# Side-chain preferences of a minibinder against PTS lactose transporter subunit IIA

The surface covered by the binder was a largely helical face of PTS lactose transporter subunit IIA from Oceanobacillus. It ran from a phenylalanine and nearby histidines at one end, through a partly polar middle, to a hydrophobic patch bordered by lysines at the other.

Target sequence: MEENQQNETPSLEASAFEIIALAGQAKSDTLVALKKVKVDEYEEARKLLKEANDLIVQASSVHLKLLSRLSENSEENLPFLVIHAEDHYSQASYSYELVSELLEIFEQKLSS

The starting binder was a two-helix design of 66 residues: MKKSIAELMFEIREATFQLYKLAKEMRKAVDDGTITTETKDKFADQIIELEEEIDDLFREIDERLQ

Co-folded model of the target and the binder:
Amino acid sequence: MEENQQNETPSLEASAFEIIALAGQAKSDTLVALKKVKVDEYEEARKLLKEANDLIVQASSVHLKLLSRLSENSEENLPFLVIHAEDHYSQASYSYELVSELLEIFEQKLSS
Amino acid sequence: MKKSIAELMFEIREATFQLYKLAKEMRKAVDDGTITTETKDKFADQIIELEEEIDDLFREIDERLQ
Repeated sequence: MEENQQNETPSLEASAFEIIALAGQAKSDTLVALKKVKVDEYEEARKLLKEANDLIVQASSVHLKLLSRLSENSEENLPFLVIHAEDHYSQASYSYELVSELLEIFEQKLSS
Repeated sequence: MKKSIAELMFEIREATFQLYKLAKEMRKAVDDGTITTETKDKFADQIIELEEEIDDLFREIDERLQ
């Protein structure tokens, strides 16, 4: 199974760094959104969460492609950087979902 | 003085565990109907503190991987 653009296939390391960068940016936007939720600035928080979601979606695309390539190799010696990228992706995704839930709860339950 | 990468990863897991526990407490307060503006502010502050701690730990690891 080969991709259409073989010369443009990034290394495992390059893919891992891309996931880290995208997830890190999404986490940064999510943290700022959380601070907006705290002060009842829900529209600003929602805008930041939409931006964070776009970044997470981009990271998810790279992530799924990386996982597919690794499963085809049957190699079990994953480099630490790939494992760390998984941690970044998982944490950013969790933070996004938690802050999104906080926004909905606080806006619905506690706003006038 | 400088923590190992393994120690930083352990601290991320511990902070994430505390975040899960805090989220569970928040959801219980919503379900019980005990959530107020005051408890909202306390939950938000605690979540912000944990999220910032996790972000700082990731940043420390990332700086070492460059």

Each round applied one or more mutations to the incumbent, the best design up to that point. All structures and outcomes were computed, with a prediction of the interface standing in for any laboratory measurement.

## The first helix and the edge of the hydrophobic patch

Round 1 introduced Ile5Pro near the start of the binder's first helix, where isoleucine lay against target Phe80. Taken on its own, the mutation appeared to disfavor predicted binding, and it was dropped. Proline still touched Phe80, so the cost may have come from its constrained backbone and missing amide hydrogen, which can disturb a helix.

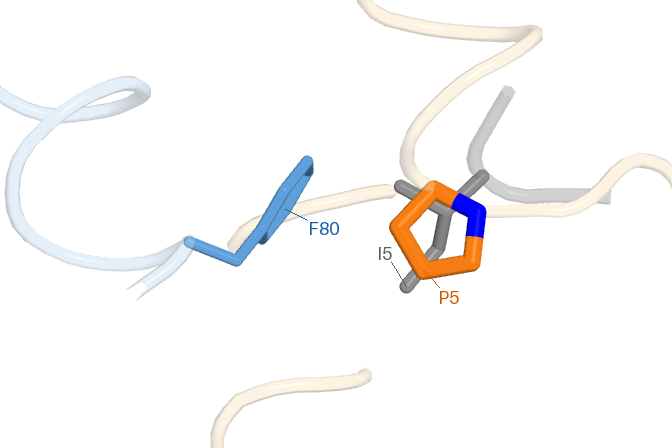
Binder Ile5Pro beside target Phe80, with the old side chain in gray, the new one in orange and the target residue in blue. Dashes in these pictures mark polar contacts in a single prediction; the text goes by what most predictions agree on, which may be fewer bonds.

Round 2 tested Leu19Asp, replacing a first-helix leucine that rested on target Tyr94 and Leu98. Here the mutation kept predicted binding about steady, and the incumbent stood. Aspartate retained Leu98 but lost Tyr94, suggesting that the leucine's contact with that ring was dispensable.

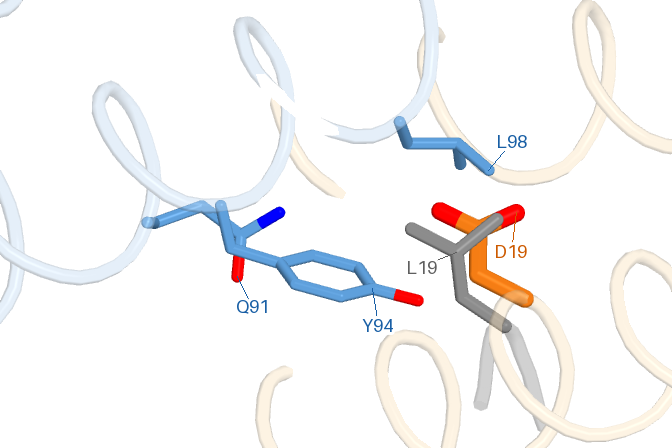
Binder Leu19Asp with target Gln91, Tyr94 and Leu98.

In round 3, Asp45Trp replaced a second-helix aspartate that formed a salt bridge with target Lys38. According to the prediction, the binder was no better or worse at holding the target, and aspartate stayed. Tryptophan lay against Lys38, and this packing may have offset the lost charge pairing.

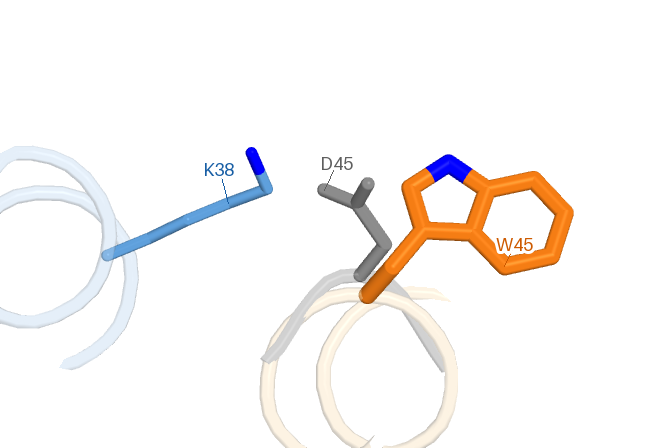
Binder Asp45Trp next to target Lys38.

Round 4 made Ala44Trp at the adjacent position, where alanine also touched target Lys38. By itself, the mutation appeared to weaken modelled binding and was discarded. Tryptophan reached target Leu34, Val37, Lys38, Leu102 and Phe106 and hydrogen-bonded to the Leu34 backbone. However, binder Asp45 and Ile48 lost their packing against Lys38, and binder Ile47 lost Leu102. The large ring probably made room for itself at its neighbors' expense.

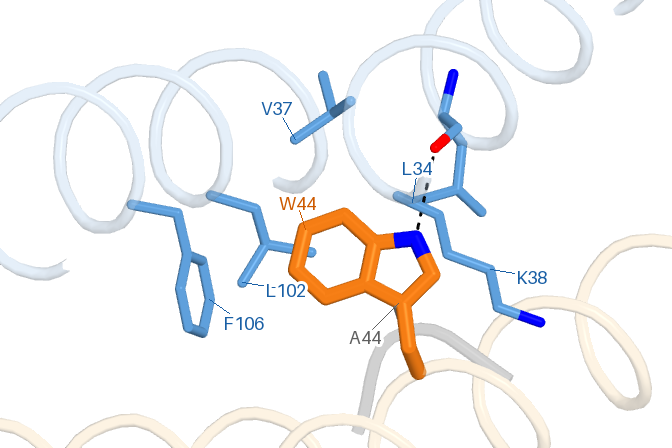
Binder Ala44Trp among target Leu34, Val37, Lys38, Leu102 and Phe106.

## The start of the second helix and sites along the interface

Round 5 combined Thr16Tyr, Lys40Met, Ile48Glu and Glu52Trp. In the first helix, Thr16 had hydrogen-bonded to target Gln91. In the second, Lys40 had paired with target Asp40 and touched Phe106 and Leu110, Ile48 had contacted target Leu34, Lys35 and Lys38, and Glu52 had met target Leu31 and paired with Lys35. Here the set left computed binding about level and was not retained.

Tyr16 lay against target Gln91 and Tyr94, and Met40 against target Ile105, Phe106 and Lys109. Glu48 formed a salt bridge with target Lys38, while Trp52 kept only target Leu31. Gains and losses may have cancelled, but the individual effects could not be separated.

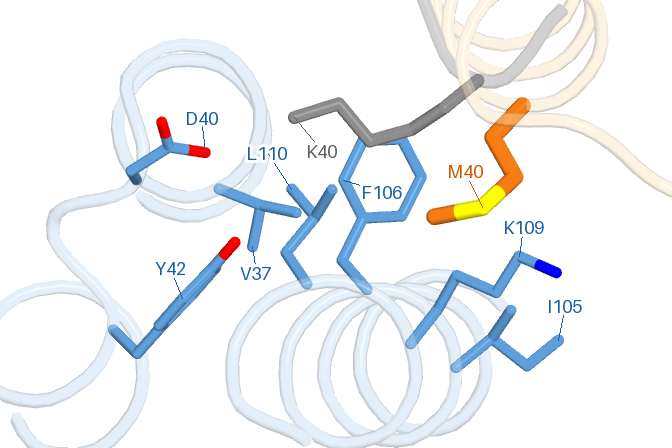
Binder Lys40Met with target residues including Asp40, Ile105, Phe106, Lys109 and Leu110.

Round 6 brought together Arg13Val, Lys40Arg, Asp41Thr and Ile61Phe. Binder Arg13 had no stable partner, Lys40 was paired with target Asp40, Asp41 grazed target Lys38, and Ile61 touched target His84. According to the prediction, the combination made the binder worse at holding the target, so it was set aside.

Arg40 kept the salt bridge and added hydrogen bonds to target Tyr42 and the backbone of Val37 and Lys38. Phe61 gained target Phe80, whereas Val13 and Thr41 made no lasting contact. Elsewhere, binder Thr16 lost its hydrogen bond to target Gln91. These mixed changes did not single out a cause.

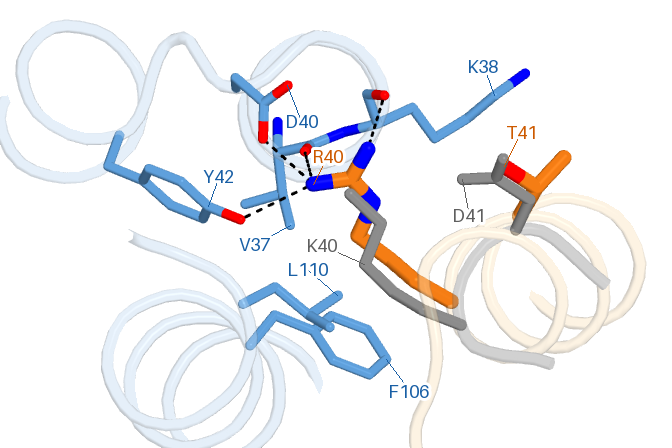
Binder Lys40Arg and Asp41Thr with target Val37, Lys38, Asp40, Tyr42, Phe106 and Leu110.

## The histidine end and the middle of the face

Round 7 examined Phe58Gln in the second helix, where the ring contacted target His84, Asp87, His88 and Gln91. Taken on its own, the mutation appeared neutral for predicted binding and was not adopted. Glutamine kept only His88 and Gln91, but its amide was plausibly compatible with such polar surroundings.

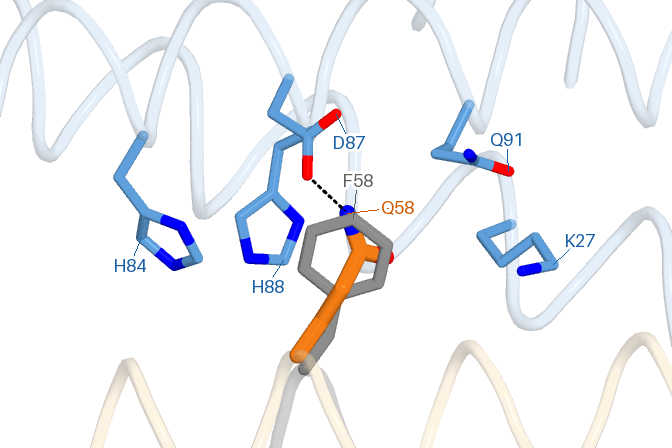
Binder Phe58Gln with target Lys27, His84, Asp87, His88 and Gln91.

Round 8 placed Leu19Tyr at the site facing target Tyr94 and Leu98. Here the mutation lowered predicted binding, and leucine remained. Tyrosine preserved both contacts and added a hydrogen bond to target Ser95, while binder Ile48 and Glu52 lost packing against target Lys38 and Leu31, respectively. Since the smaller aspartate had been tolerated, excess bulk was a plausible cause.

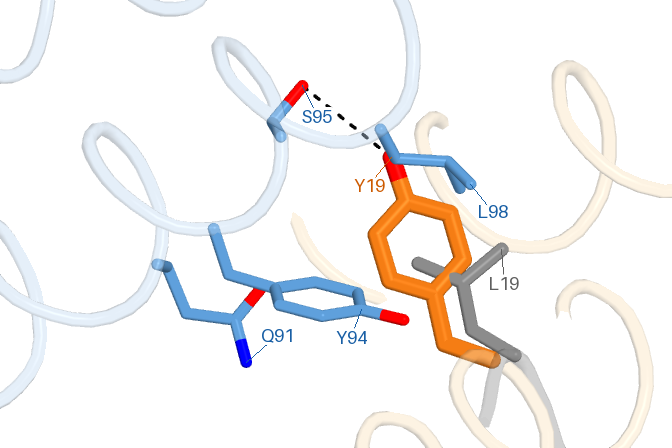
Binder Leu19Tyr with target Gln91, Tyr94, Ser95 and Leu98.

In round 9, Phe58Trp enlarged the ring beside target His84, Asp87, His88 and Gln91. The prediction was that this binder would hold the target less well, and the incumbent was kept. Tryptophan lost Gln91, and binder Leu19 and Leu65 parted from target Leu98 and His84, respectively. The larger ring may have shifted how both helices were seated.

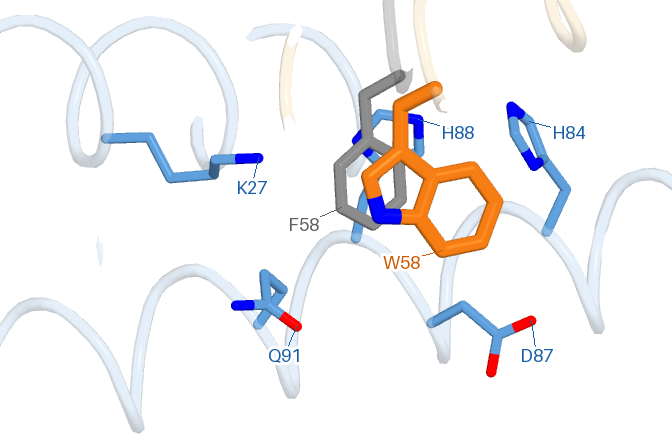
Binder Phe58Trp with target Lys27, His84, Asp87, His88 and Gln91.

Round 10 made Leu65His near the binder's C terminus, where leucine touched target Phe80 and His84. In isolation, the mutation appeared to make little difference to modelled binding and was not carried forward. Histidine kept Phe80 alone, suggesting that the His84 contact mattered little at this position.

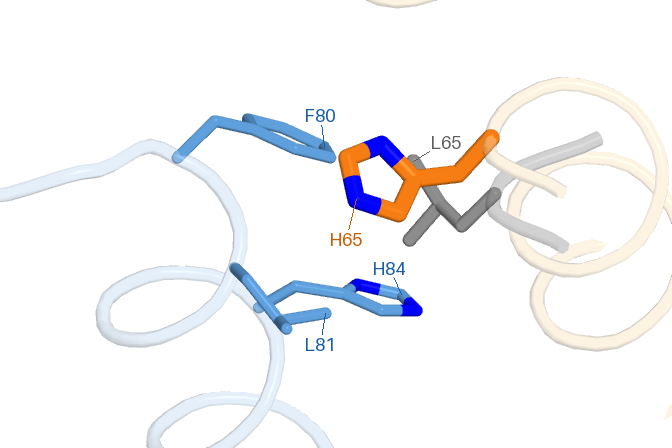
Binder Leu65His near target Phe80, Leu81 and His84.

Round 11 introduced Glu51Pro midway along the second helix, where glutamate formed a salt bridge with target Lys27 and a hydrogen bond with Ser95. Here the mutation reduced computed binding and was rejected. Proline made neither interaction and touched target Leu31 instead. The lost polar contacts, distortion of the helix, or both could have been responsible.

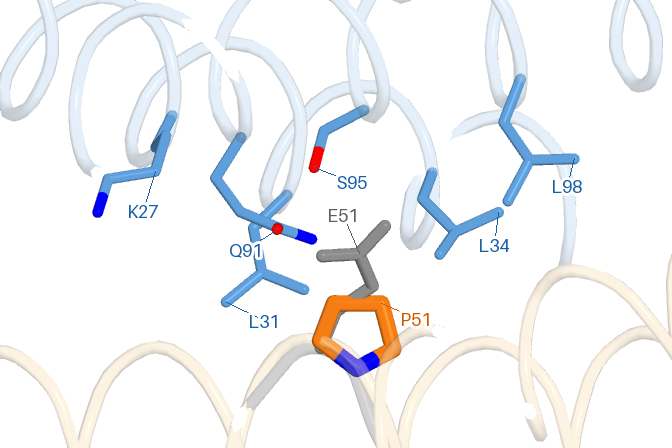
Binder Glu51Pro with target residues including Lys27, Leu31 and Ser95.

Round 12 combined Lys40Asn, Ile54Val, Asp55Gln and Leu65Gly along the second helix. Lys40 had paired with target Asp40, Ile54 had brushed target Lys27 and Gln91, Asp55 had just reached Lys27, and Leu65 had rested on target Phe80 and His84. According to the prediction, the set loosened the binder's hold, and none of it was kept.

Asn40 still touched target Phe106 and Leu110 but lacked the salt bridge. Val54 settled against Gln91, Gln55 made only glancing contacts, and Gly65 had no stable partner. The lost charge pair and glycine's poor helix propensity were both possible contributors.

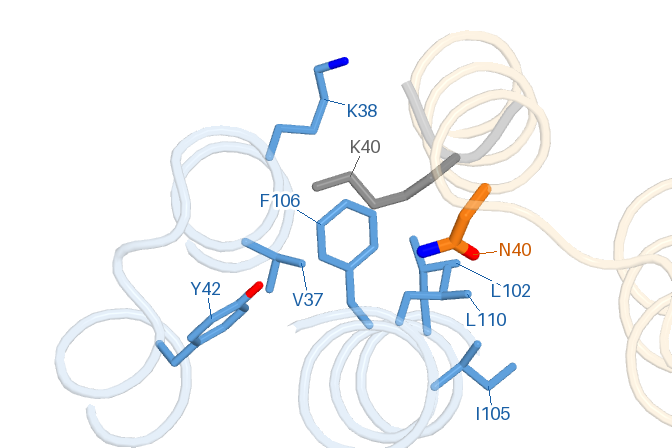
Binder Lys40Asn with target residues including Val37, Lys38, Phe106 and Leu110.

## The hydrophobic patch around target Phe106

Round 13 tested Ala44Leu, where the alanine methyl group touched only target Lys38. Taken on its own, the mutation appeared to favor predicted binding strongly, and this design became the incumbent. Leucine contacted target Val37, Lys38, Leu102 and Phe106. Nearby, binder Ile35 gained contact with Phe106, and binder Lys40 formed a hydrogen bond to the Val37 backbone.

Leucine probably filled hydrophobic space that alanine had left open. Tryptophan had reached the same residues with the opposite outcome, but leucine did so without costing binder Asp45 and Ile48 their packing against Lys38 in this round. The comparison suggested that fit mattered more than the extent of contact.

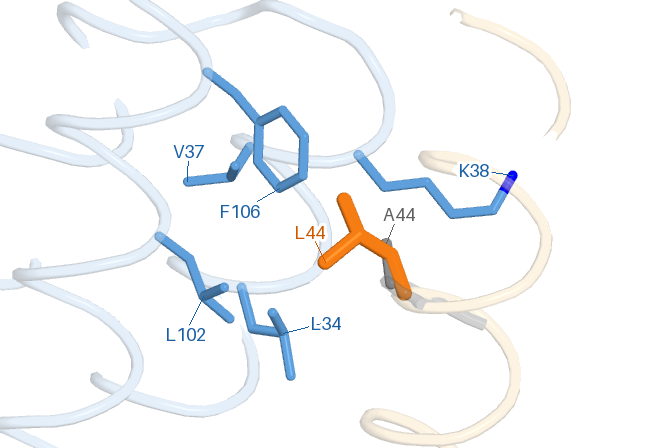
Binder Ala44Leu among target Leu34, Val37, Lys38, Leu102 and Phe106.

## The surroundings of target Phe80 and Asp87

Round 14 added Met9Arg in the first helix, where methionine lay against target Phe80. Here the mutation raised predicted binding, and it joined Leu44 in the incumbent. Arginine preserved the Phe80 contact and formed a salt bridge with target Asp87. Its long aliphatic stem probably did the work of methionine while its charged tip reached the carboxylate.

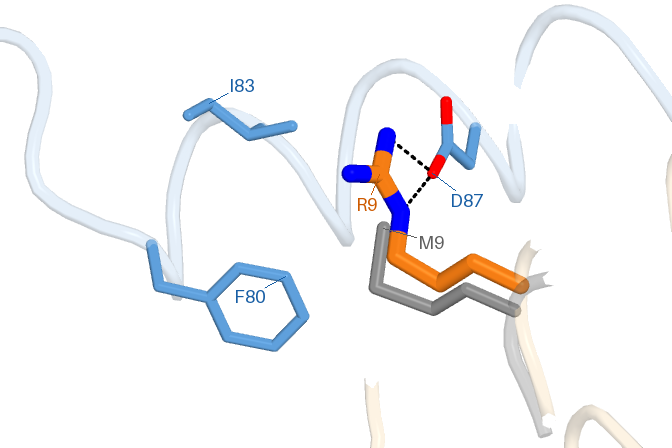
Binder Met9Arg with target Phe80, Ile83 and Asp87.

In round 15, Phe58Met replaced the ring that faced target His84, Asp87, His88 and Gln91. According to the prediction, the binder held the target about as well as before, and phenylalanine stayed. Methionine kept all of these partners except Gln91. Together with the glutamine and tryptophan variants, this suggested a limit on size with no strict need for an aromatic ring.

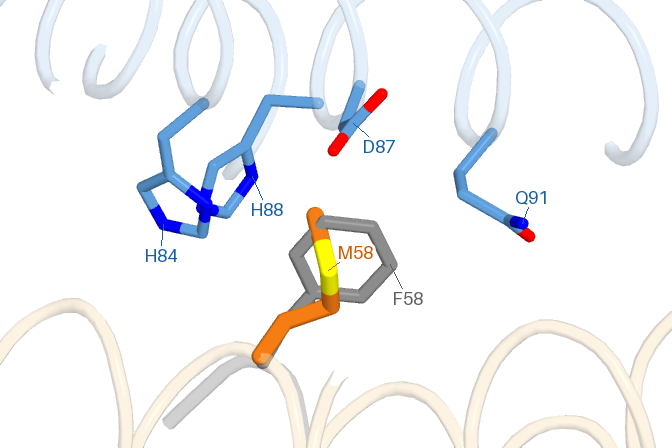
Binder Phe58Met with target His84, Asp87, His88 and Gln91.

Round 16 made Ala6Val at a first-helix position with no persistent target contact. On its own, the mutation appeared neutral for computed binding and was left out. Valine did not engage the target either, which probably explained the lack of effect.

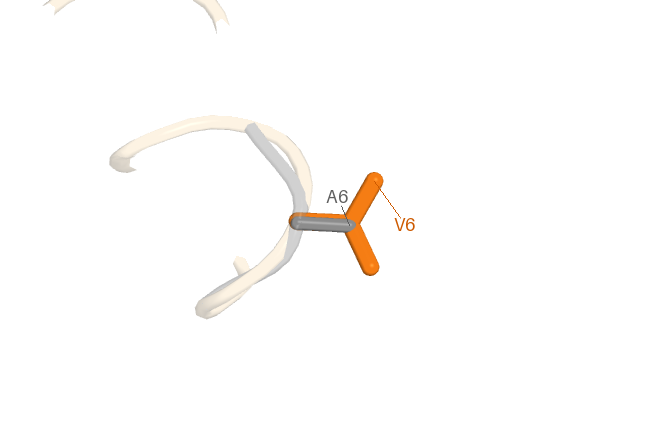
Binder Ala6Val, with no target residue near enough to be drawn.

## Contacts along both helices

Round 17 combined Tyr20Lys, Thr36Ser, Asp41Leu and Leu65Arg. Tyr20 had rested on target Tyr94, Thr36 in the connecting loop had skimmed target Leu110, Asp41 had grazed target Lys38, and Leu65 had touched target Phe80 and His84. Here the set raised modelled binding, and all four mutations entered the incumbent.

Lys20 kept Tyr94, Ser36 had no regular partner, Leu41 lay against Lys38, and Arg65 kept Phe80 alone. Leucine may have suited the aliphatic part of Lys38, and long cationic side chains can sit favorably against aromatic rings, but no single mutation could be credited.

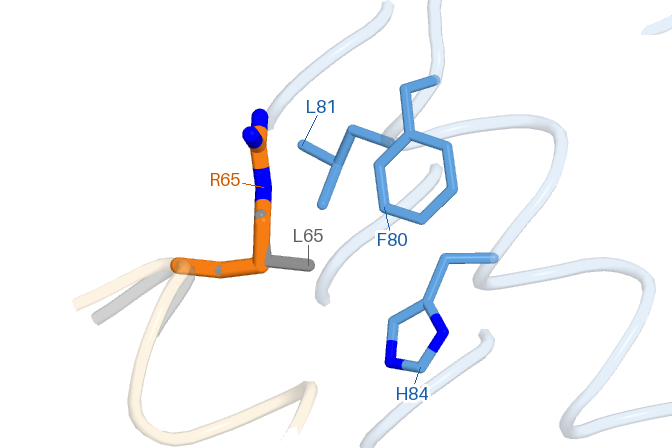
Binder Leu65Arg near target Phe80, Leu81 and His84.

Round 18 tested Asp55Asn at a second-helix aspartate that, in this incumbent, formed a salt bridge with target Lys27. The predicted hold on the target was essentially unchanged, and aspartate was retained. Asparagine only brushed target Lys27 and Leu31, and binder Glu51 also lost its bridge to Lys27. The contacts did not explain why these losses were tolerated.

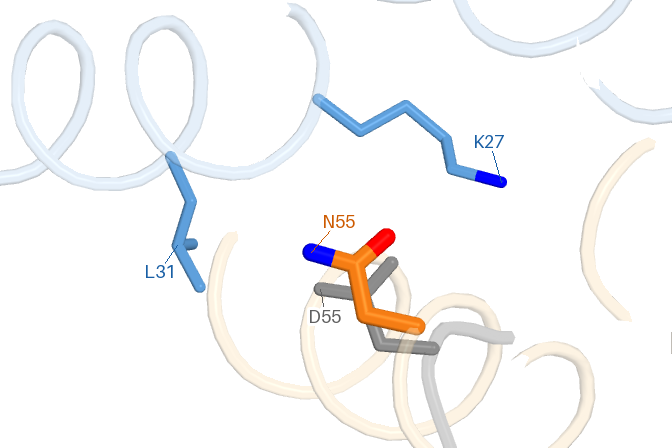
Binder Asp55Asn with target Lys27 and Leu31.

## The interface as a whole

The best design overall came from round 17. It carried Met9Arg, Tyr20Lys, Thr36Ser, Asp41Leu, Ala44Leu and Leu65Arg, had a confidently modelled interface, and was predicted to bind far better than the starting design.

Final sequence: MKKSIAELRFEIREATFQLKKLAKEMRKAVDDGTISTETKLKFLDQIIELEEEIDDLFREIDERRQ

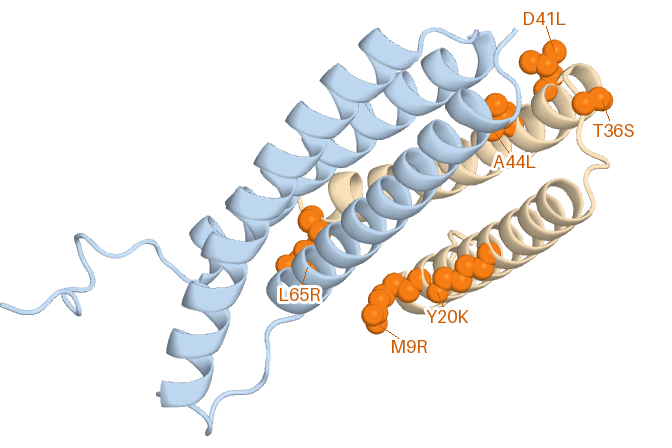
The whole final complex, with the target in pale blue, the binder in pale orange and the side chains that differ from the start as orange spheres.

The predictions most clearly favored a medium-sized aliphatic residue, leucine, at binder position 44, against target Val37, Lys38 and Phe106. They also favored arginine at position 9, able to lie along target Phe80 while pairing with Asp87. Binder Lys20, Ser36, Leu41 and Arg65 were supported only as a group.

Around these, the modelled interface rested on hydrophobic binder residues Met26, Val30 and Ile35, which covered target Leu102, Ile105, Phe106 and Leu110. Polar links joined binder Thr16, Arg27 and Asp62 to target Gln91, Glu101 and the His84/His88 pair, respectively, and binder Lys40 to target Asp40, although none of these positions was varied alone. Glutamate at binder position 51, facing target Lys27 and Ser95, was preferred to the only alternative tried.

Binder positions 19, 45, 55, 58 and 65 each tolerated a change of chemistry with little predicted effect. The predictions disfavored proline at helical positions 5 and 51, along with oversized aromatic residues in the contact face: tyrosine at 19 and tryptophan at 44 or 58. Overall, they favored side chains that filled the available space or reached a complementary charge without crowding their neighbors.